# Antibody design against an acidic loop on an F420-dependent oxidoreductase

A loop glutamate heads a run of acidic residues at this site, flanked by a helix and proline-containing loops. The target is a bacterial TIGR03668 family PPOX class F420-dependent oxidoreductase, and the binder is an antibody Fv. Nothing here has been made or tested; the structures and binding effects are all predictions.

Target: MEISAAVQHFIHSHVVARLATAGDDRQPHVIPFCYAFDGMSFYFVVDEKPKRQTGKPLKRIRNMLENPQVALVIDDYADDWSQLAYVMVRGEAAVVEDEEEYQRALGLLRDRYQQYHSMTLTFPHNAMIRITPRKVNAWGKIGESAGE

Starting binder: VH: EVQLQESGPSLVKPSQTLSLTCSVTGDSLTAKDWSWIRKFPGNKLEYMGYISSSGSTYYHPSLKSRISITRDTSKNQHYLQLSSVTTEDTATYYCANLGLDYWGEGTLVTVSA VL: DIVLTQSPATLSVTPGDSVSLSCRASQSVDYYLHWYQQKSHESPRLLIKYAAFRESGIPSRFSGSGSGTDFTLSINSVETEDFGMYFCQQNFDGSRTFGGGTKLEIK

The two are predicted to dock like this:
Amino acid sequence: MEISAAVQHFIHSHVVARLATAGDDRQPHVIPFCYAFDGMSFYFVVDEKPKRQTGKPLKRIRNMLENPQVALVIDDYADDWSQLAYVMVRGEAAVVEDEEEYQRALGLLRDRYQQYHSMTLTFPHNAMIRITPRKVNAWGKIGESAGE
Amino acid sequence: EVQLQESGPSLVKPSQTLSLTCSVTGDSLTAKDWSWIRKFPGNKLEYMGYISSSGSTYYHPSLKSRISITRDTSKNQHYLQLSSVTTEDTATYYCANLGLDYWGEGTLVTVSA
Amino acid sequence: DIVLTQSPATLSVTPGDSVSLSCRASQSVDYYLHWYQQKSHESPRLLIKYAAFRESGIPSRFSGSGSGTDFTLSINSVETEDFGMYFCQQNFDGSRTFGGGTKLEIK
Repeated sequence: MEISAAVQHFIHSHVVARLATAGDDRQPHVIPFCYAFDGMSFYFVVDEKPKRQTGKPLKRIRNMLENPQVALVIDDYADDWSQLAYVMVRGEAAVVEDEEEYQRALGLLRDRYQQYHSMTLTFPHNAMIRITPRKVNAWGKIGESAGE
Repeated sequence: EVQLQESGPSLVKPSQTLSLTCSVTGDSLTAKDWSWIRKFPGNKLEYMGYISSSGSTYYHPSLKSRISITRDTSKNQHYLQLSSVTTEDTATYYCANLGLDYWGEGTLVTVSA
Repeated sequence: DIVLTQSPATLSVTPGDSVSLSCRASQSVDYYLHWYQQKSHESPRLLIKYAAFRESGIPSRFSGSGSGTDFTLSINSVETEDFGMYFCQQNFDGSRTFGGGTKLEIK
């Protein structure tokens, strides 16, 4: 999938997105998340351990293992509605299994979020999730691109 | 849908190099990571190694001195070479993706004099 | 390498029986344990990923449980097409080892 330079710039210029998942119970789960985008895929790392009482992965991870179809949105709000914009991505989530890909993605995340440098994050204990875009919808004032 | 097919000689002499080809259809080699696995007589499966989407390789330590996994992205094929084979290398050889959810049909390779 | 030990080696059952297959890891693999079926003259087929998550298209009579070192594959009401070999596999470390397998056969 090719994503325009303007949309890529919008994705890179923001720091939080909202991730939607739903598993077999069909209950939507939506959370803010920190991400990196390498031009092809989004990445985030699970920086929390599995629930101690059950040993289960977190709800968002359980959902994606049951149903890999996910969505995310990145948006701008302003009271001047001529400035509104969003990018919505529908894609497929998977656990990163290649250690080289894991370390590269972790590096991208640490470049964007200094807080990750103080955390012990190790392959494979802290799952890295790749979201592969399948459909990208952009709306509004995306236009901070180089040609704006 | 991803499909994988192994090809190559079914008989190899001891001390020679075993060479197999995996042909991939329905996906690009650079979209995924690609593995080789073998199944010995007696139903023992052994993970051999993989080539990543970036072209980096991982090999099981027991094979590292003898194994090479390469690819040709223009032909959408990846290759297994295993040097200095013995009768202990007689097995059915499979190609698969790294997640091991897409498998080829497998090809029996017999190593004998 | 992380060693996966499957038991029993052979399980003889009548169609309709319910069965459990065991896989024990030599060290914790968290939930990074997967189950495969292999019938005669076929390639392995992924049944259960990450201990408990059925792969798309797998019948609901198959289920998985466990974490850490002890894992179970359960088959409720075995059907005639279920006979064959079952393997566990871990991707917790780079060795990506398989268990020795359990043969499910007709009594």

H: and L: mark the binder's heavy and light chains, numbered sequentially along each, and unprefixed residues belong to the target. Each variant is built on and compared with the best design so far, the parent sequence.

## The edges of the interface

In the H:L29->V, H:S56->G, L:D30->E, L:G94->Q variant, the predicted interaction is strengthened. L:E30 keeps the hydrogen bond to H125, L:Q94 just reaches E99, and H:G56 gives up the serine's bond to E100. H:29 stays off the target. Elsewhere, E97 gains hydrogen bonds from L:Y50 and the H:G99 backbone. No single edit can take the credit, and all carry forward.

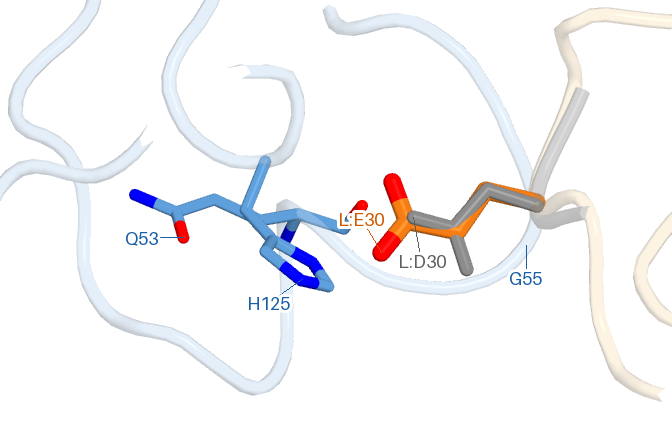
L:D30->E near Q53, G55 and H125, with the old side chain gray, the new one orange and target residues blue. Here and below, any dashes link polar atoms that lie close in one sampled model; a bond that most other predictions lack is treated as absent in the text.

Given H:T30->S, H:D33->P and H:D101->Q, the model expects improved binding. H:D33 sits near the like charge of E101, whereas the neutral proline just brushes D98, so reduced repulsion is a plausible reason. The other edited positions make no lasting contact. H:S52 gains a hydrogen bond to E100, while H:G99 loses its bond to E97. This becomes the parent sequence.

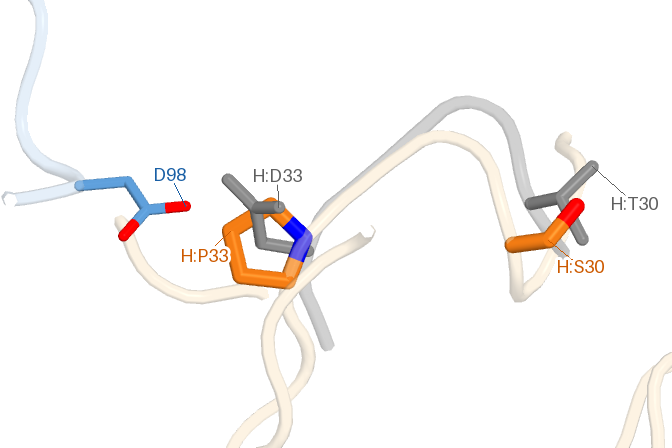
H:D33->P and H:T30->S, shown with D98.

## The acidic run and its flanks

So here's the deal with H:S52->R, H:L98->F and L:N91->S: predicted binding is about the same. H:R52 replaces a hydrogen bond to E100 with salt bridges to D98 and E100, and H:F98 covers E97 and D98 as leucine does. L:S91 hydrogen-bonds to E97, which asparagine only grazes. L:R96 trades its bond to the E97 backbone for a salt bridge. The extra charge pairs bring no net gain, so the parent sequence stays.

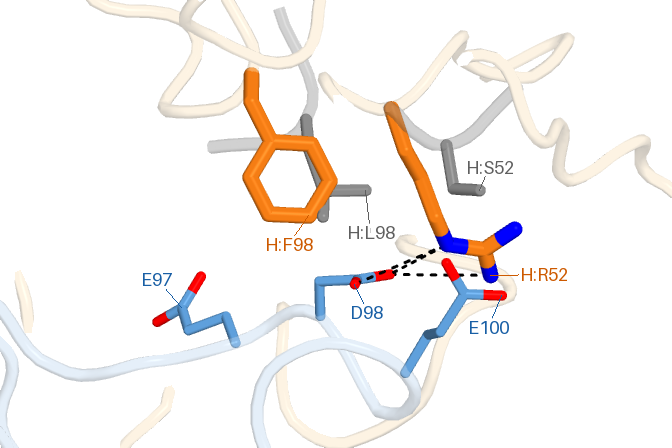
H:S52->R and H:L98->F beside E97, D98 and E100.

In the H:Y50->I, H:S52->N, L:E30->L, L:Y50->R variant, the modelled interaction is greatly weakened. No reliable binding pose emerges, so the new contacts are unknown. In the parent sequence, L:Y50 rests against L65 and V95 while hydrogen-bonding to E97, a mixed job that arginine may do poorly. The edits also replace the partners of E100 and H125 at H:52 and L:30, so blame is hard to assign.

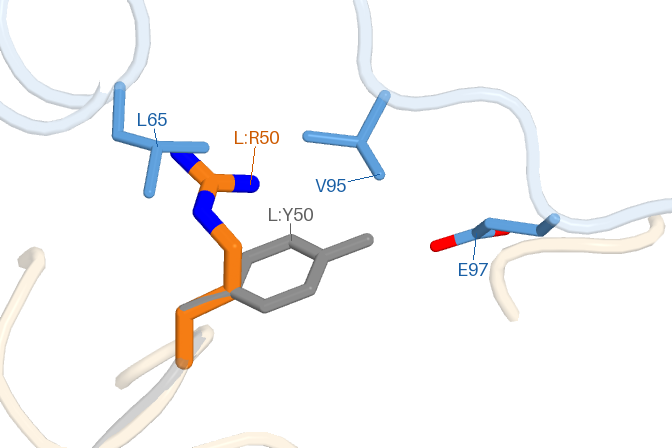
L:Y50->R laid onto the parent sequence's pose, with L65, V95 and E97.

Given just H:S52->R and H:L98->F, the model expects diminished binding. The same salt bridges form, and L:R96 again leaves the E97 backbone. Salt bridges may not repay the cost of stripping water from charged groups, or the bulkier side chains may fit less well. Since this pair breaks even when L:N91->S is included, that serine appears to help here, perhaps through its bond to E97.

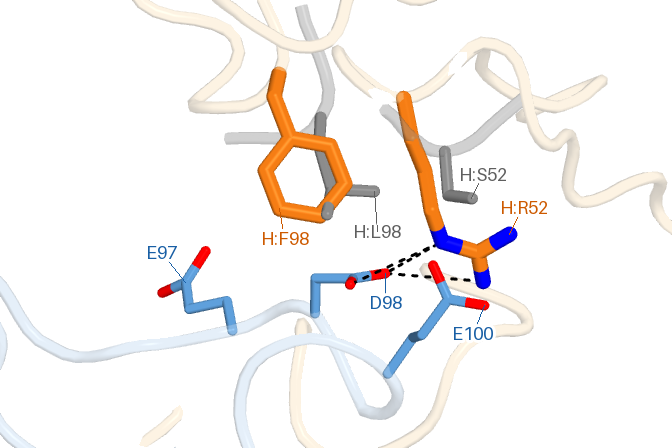
H:S52->R and H:L98->F with the target's E97, D98 and E100.

With H:Y50->F, H:S52->P, H:S54->T and L:R96->N, the binder is predicted to bind far worse. The model cannot settle on a pose. Proline lacks the hydroxyl that H:S52 offers E100, and asparagine may be too short to reach the E97 backbone as L:R96 does. H:Y50 also loses its hydroxyl, though it only skims D98 and E99 at this stage.

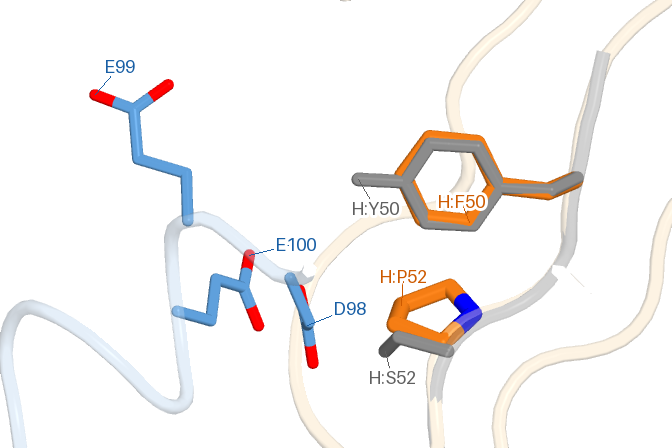
H:Y50->F and H:S52->P near D98, E99 and E100.

In the H:S52->K, L:E30->Q, L:R96->N variant, the computed interaction is much weaker. Again there is no trustworthy pose. The replaced residues hydrogen-bond to E100, H125 and the E97 backbone, respectively. Lysine suits the local charge, but that does not rescue this combination.

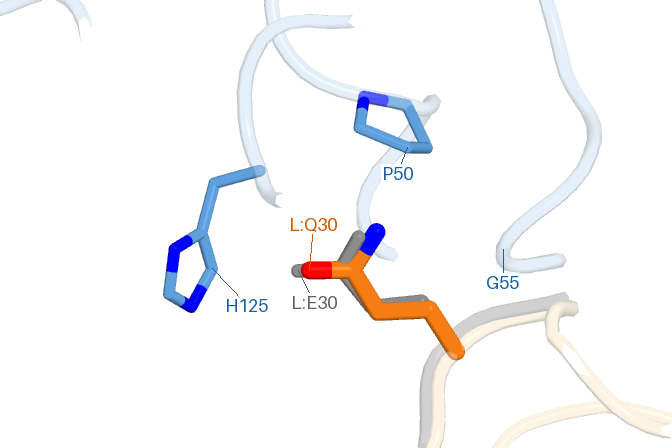
L:E30->Q near the target's P50, G55 and H125.

## The CDR3 loops and their neighbors

Given H:G99->E and L:N91->K, the model expects improved binding. Both original residues hardly reach E97. L:K91 now lies against it and forms a salt bridge, and H:Y50 gains a hydrogen bond to the backbone of E99. H:E99 puts a like charge near E97, so the lysine is the likelier source of the gain, though neither edit is tried alone. Both enter the parent sequence.

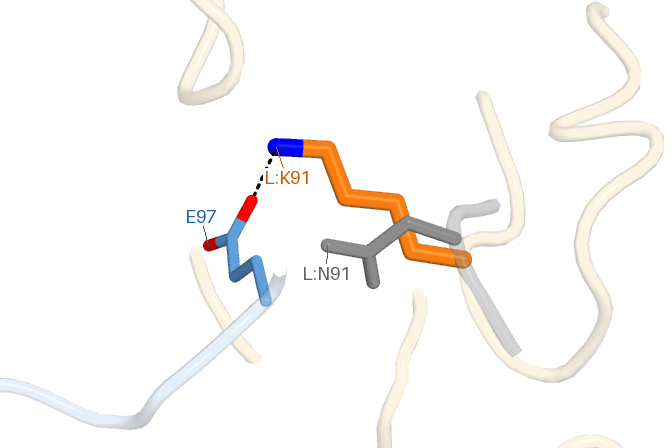
L:N91->K beside E97.

For H:S52->L and L:Q94->R, the prediction is worse binding. Leucine touches D98 and E100 but cannot supply serine's hydrogen bond. L:Q94 by now hydrogen-bonds to E99, and arginine merely grazes it despite the complementary charge. H:Y50 also loses its hold on D98 and the E99 backbone. Those losses probably outweigh a new L:R96 salt bridge to E97.

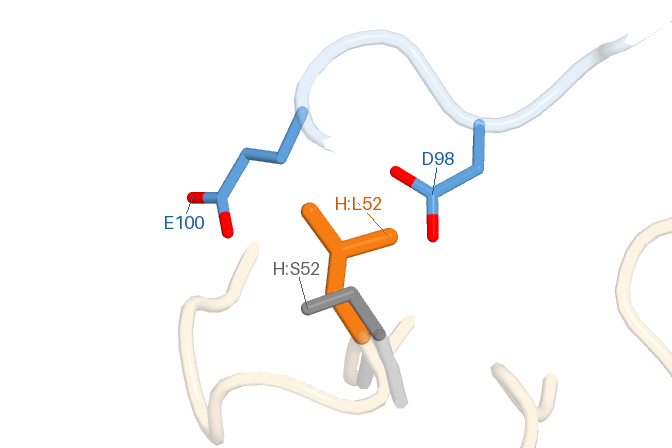
H:S52->L beside D98 and E100.

In the H:G56->H, H:L98->N, H:E99->Y, L:R96->E variant, the predicted interaction is sharply weakened. Some contacts look attractive: H:H56 hydrogen-bonds to E100, and H:Y99 lies against E97 while bonding to R130 and the V95 backbone. However, H:N98 loses most of leucine's contact with E97 and D98, and L:E96 no longer engages the target. Giving up these central contacts and reversing a charge near the acidic loop likely costs more than the additions return.

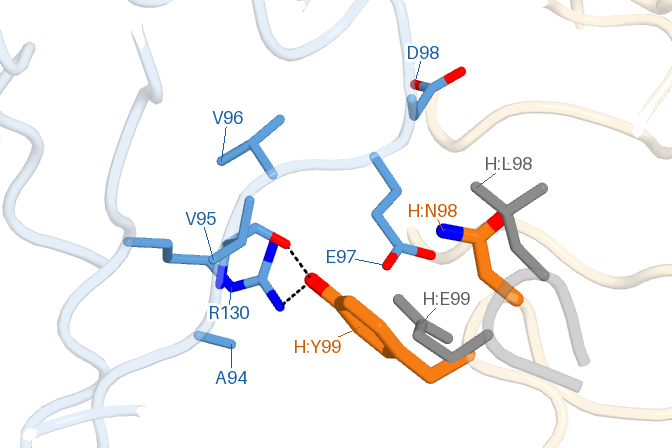
H:E99->Y and H:L98->N with A94, V95, V96, E97, D98 and R130.

## The aromatic contacts

Given H:S52->N, L:K49->R, L:Y50->R and L:F92->D, the model expects greatly diminished binding. It finds no dependable pose. L:K49 only brushes L65, but L:Y50 covers L65 and V95, and L:F92 covers P124 and H125. Putting charges in place of both rings plausibly spoils these largely nonpolar contacts, although the H:52 edit may contribute too.

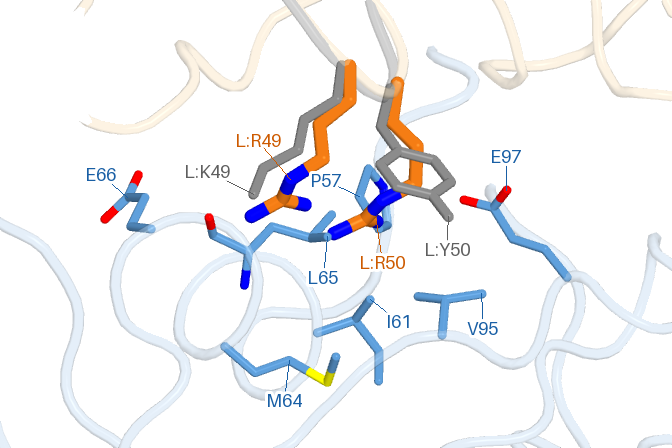
L:Y50->R and L:K49->R laid onto the parent sequence's pose, with P57, I61, M64, L65, E66, V95 and E97.

Take H:Y50->R with L:R96->N: it is predicted to bind worse. Neither new residue keeps a stable contact. Gone are the tyrosine's packing against D98, its hydrogen bonds to D98 and the E99 backbone, and L:R96's bond to the E97 backbone. H:P33 settles against D98, but L:K91 packs less closely with E97. Placement seems to matter more than simply having an arginine near the acidic run.

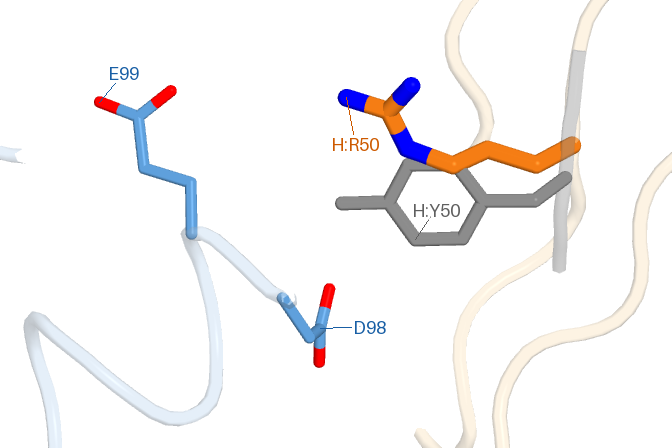
H:Y50->R near D98 and E99.

In the H:P33->L, H:G56->D, L:Y50->L, L:R96->I variant, the modelled interaction is far weaker. No convincing pose remains. Leucine at L:50 and isoleucine at L:96 cannot make the side-chain hydrogen bonds their predecessors offer E97. H:D56 also adds negative charge at a position bordering E100. Any of these could contribute.

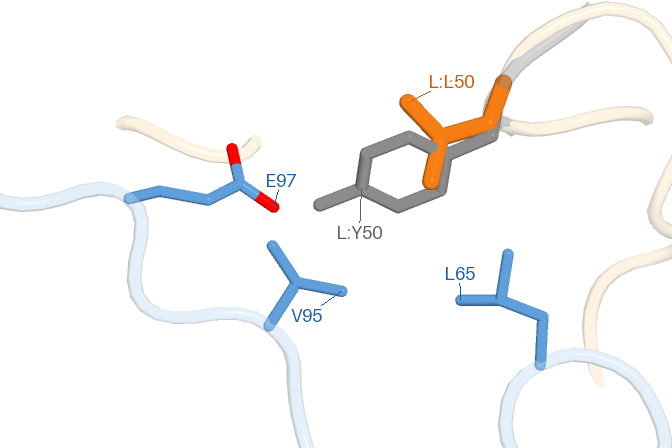
L:Y50->L with L65, V95 and E97.

Given H:E99->D and L:Y50->W, the model expects diminished binding. H:D99 remains a like charge near E97. Tryptophan still covers L65 and V95, and touches E97 without tyrosine's hydrogen bond. The light chain gains contacts with G55, L65 and F123, but loses the L:E30 bond to H125 and the packing of L:K91 against E97 and L:F92 against P124. The larger ring may be nudging the interface out of register.

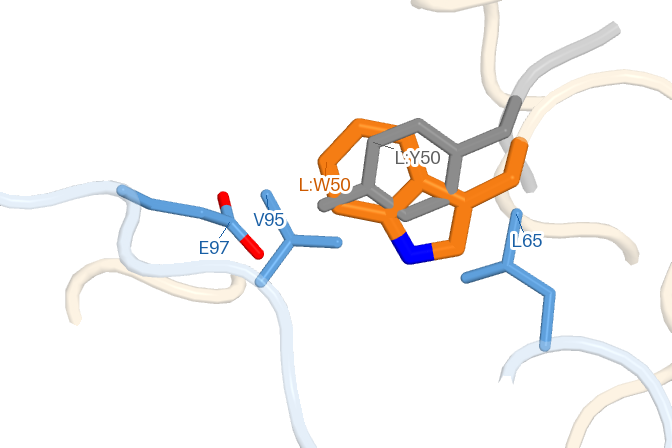
L:Y50->W against L65, V95 and E97.

As for H:S52->T, L:Y50->R and L:K91->V, the prediction is far worse binding. The pose is too uncertain to read. Threonine retains a hydroxyl, but valine cannot form the L:K91 salt bridge to E97, and the L:Y50 ring is gone as well. Changing two partners of E97 together is a likely cause.

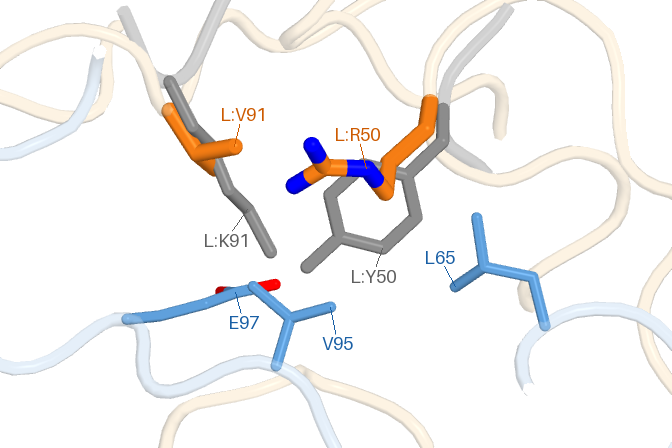
L:Y50->R and L:K91->V near L65, V95 and E97.

## The whole interface

The best design is the parent sequence reached with H:G99->E and L:N91->K. It also carries H:L29->V, H:T30->S, H:D33->P, H:S56->G, H:D101->Q, L:D30->E and L:G94->Q. It is predicted to bind far better than the starting binder, with a confidently modelled interface.

Final binder: VH: EVQLQESGPSLVKPSQTLSLTCSVTGDSVSAKPWSWIRKFPGNKLEYMGYISSSGGTYYHPSLKSRISITRDTSKNQHYLQLSSVTTEDTATYYCANLELQYWGEGTLVTVSA VL: DIVLTQSPATLSVTPGDSVSLSCRASQSVEYYLHWYQQKSHESPRLLIKYAAFRESGIPSRFSGSGSGTDFTLSINSVETEDFGMYFCQQKFDQSRTFGGGTKLEIK

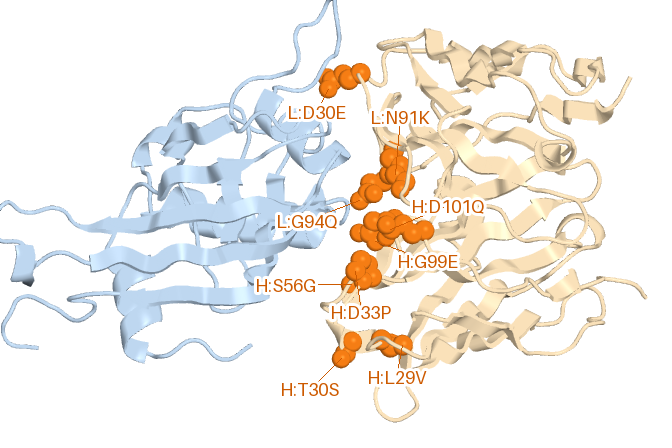
The final complex, with the target pale blue, the binder pale orange and side chains that differ from the start as orange spheres.

The predictions favor surrounding E97 with well-placed partners: lysine at L:91 for a salt bridge, tyrosine at L:50 for a hydrogen bond, arginine at L:96 for the backbone, and leucine at H:98 for packing. Along the rest of the acidic run, they favor neutral hydrogen-bonding groups, with H:Y50 at D98, L:Q94 at E99, and H:S52 and H:S54 at E100.

On the flanks, the preferred model uses aromatic rings: L:Y50 and L:F53 around L65, L:Y31 at P57, and L:Y32 and L:F92 at P124. L:E30 supplies a hydrogen bond to H125.

The predictions discourage replacing L:Y50 or L:R96, enlarging H:S52, and adding positive charge merely because the site is acidic. New acids near that run deserve caution, although H:E99 is tolerated alongside L:K91. Since the edits come in groups, these preferences are firmer for the combination than for any single position.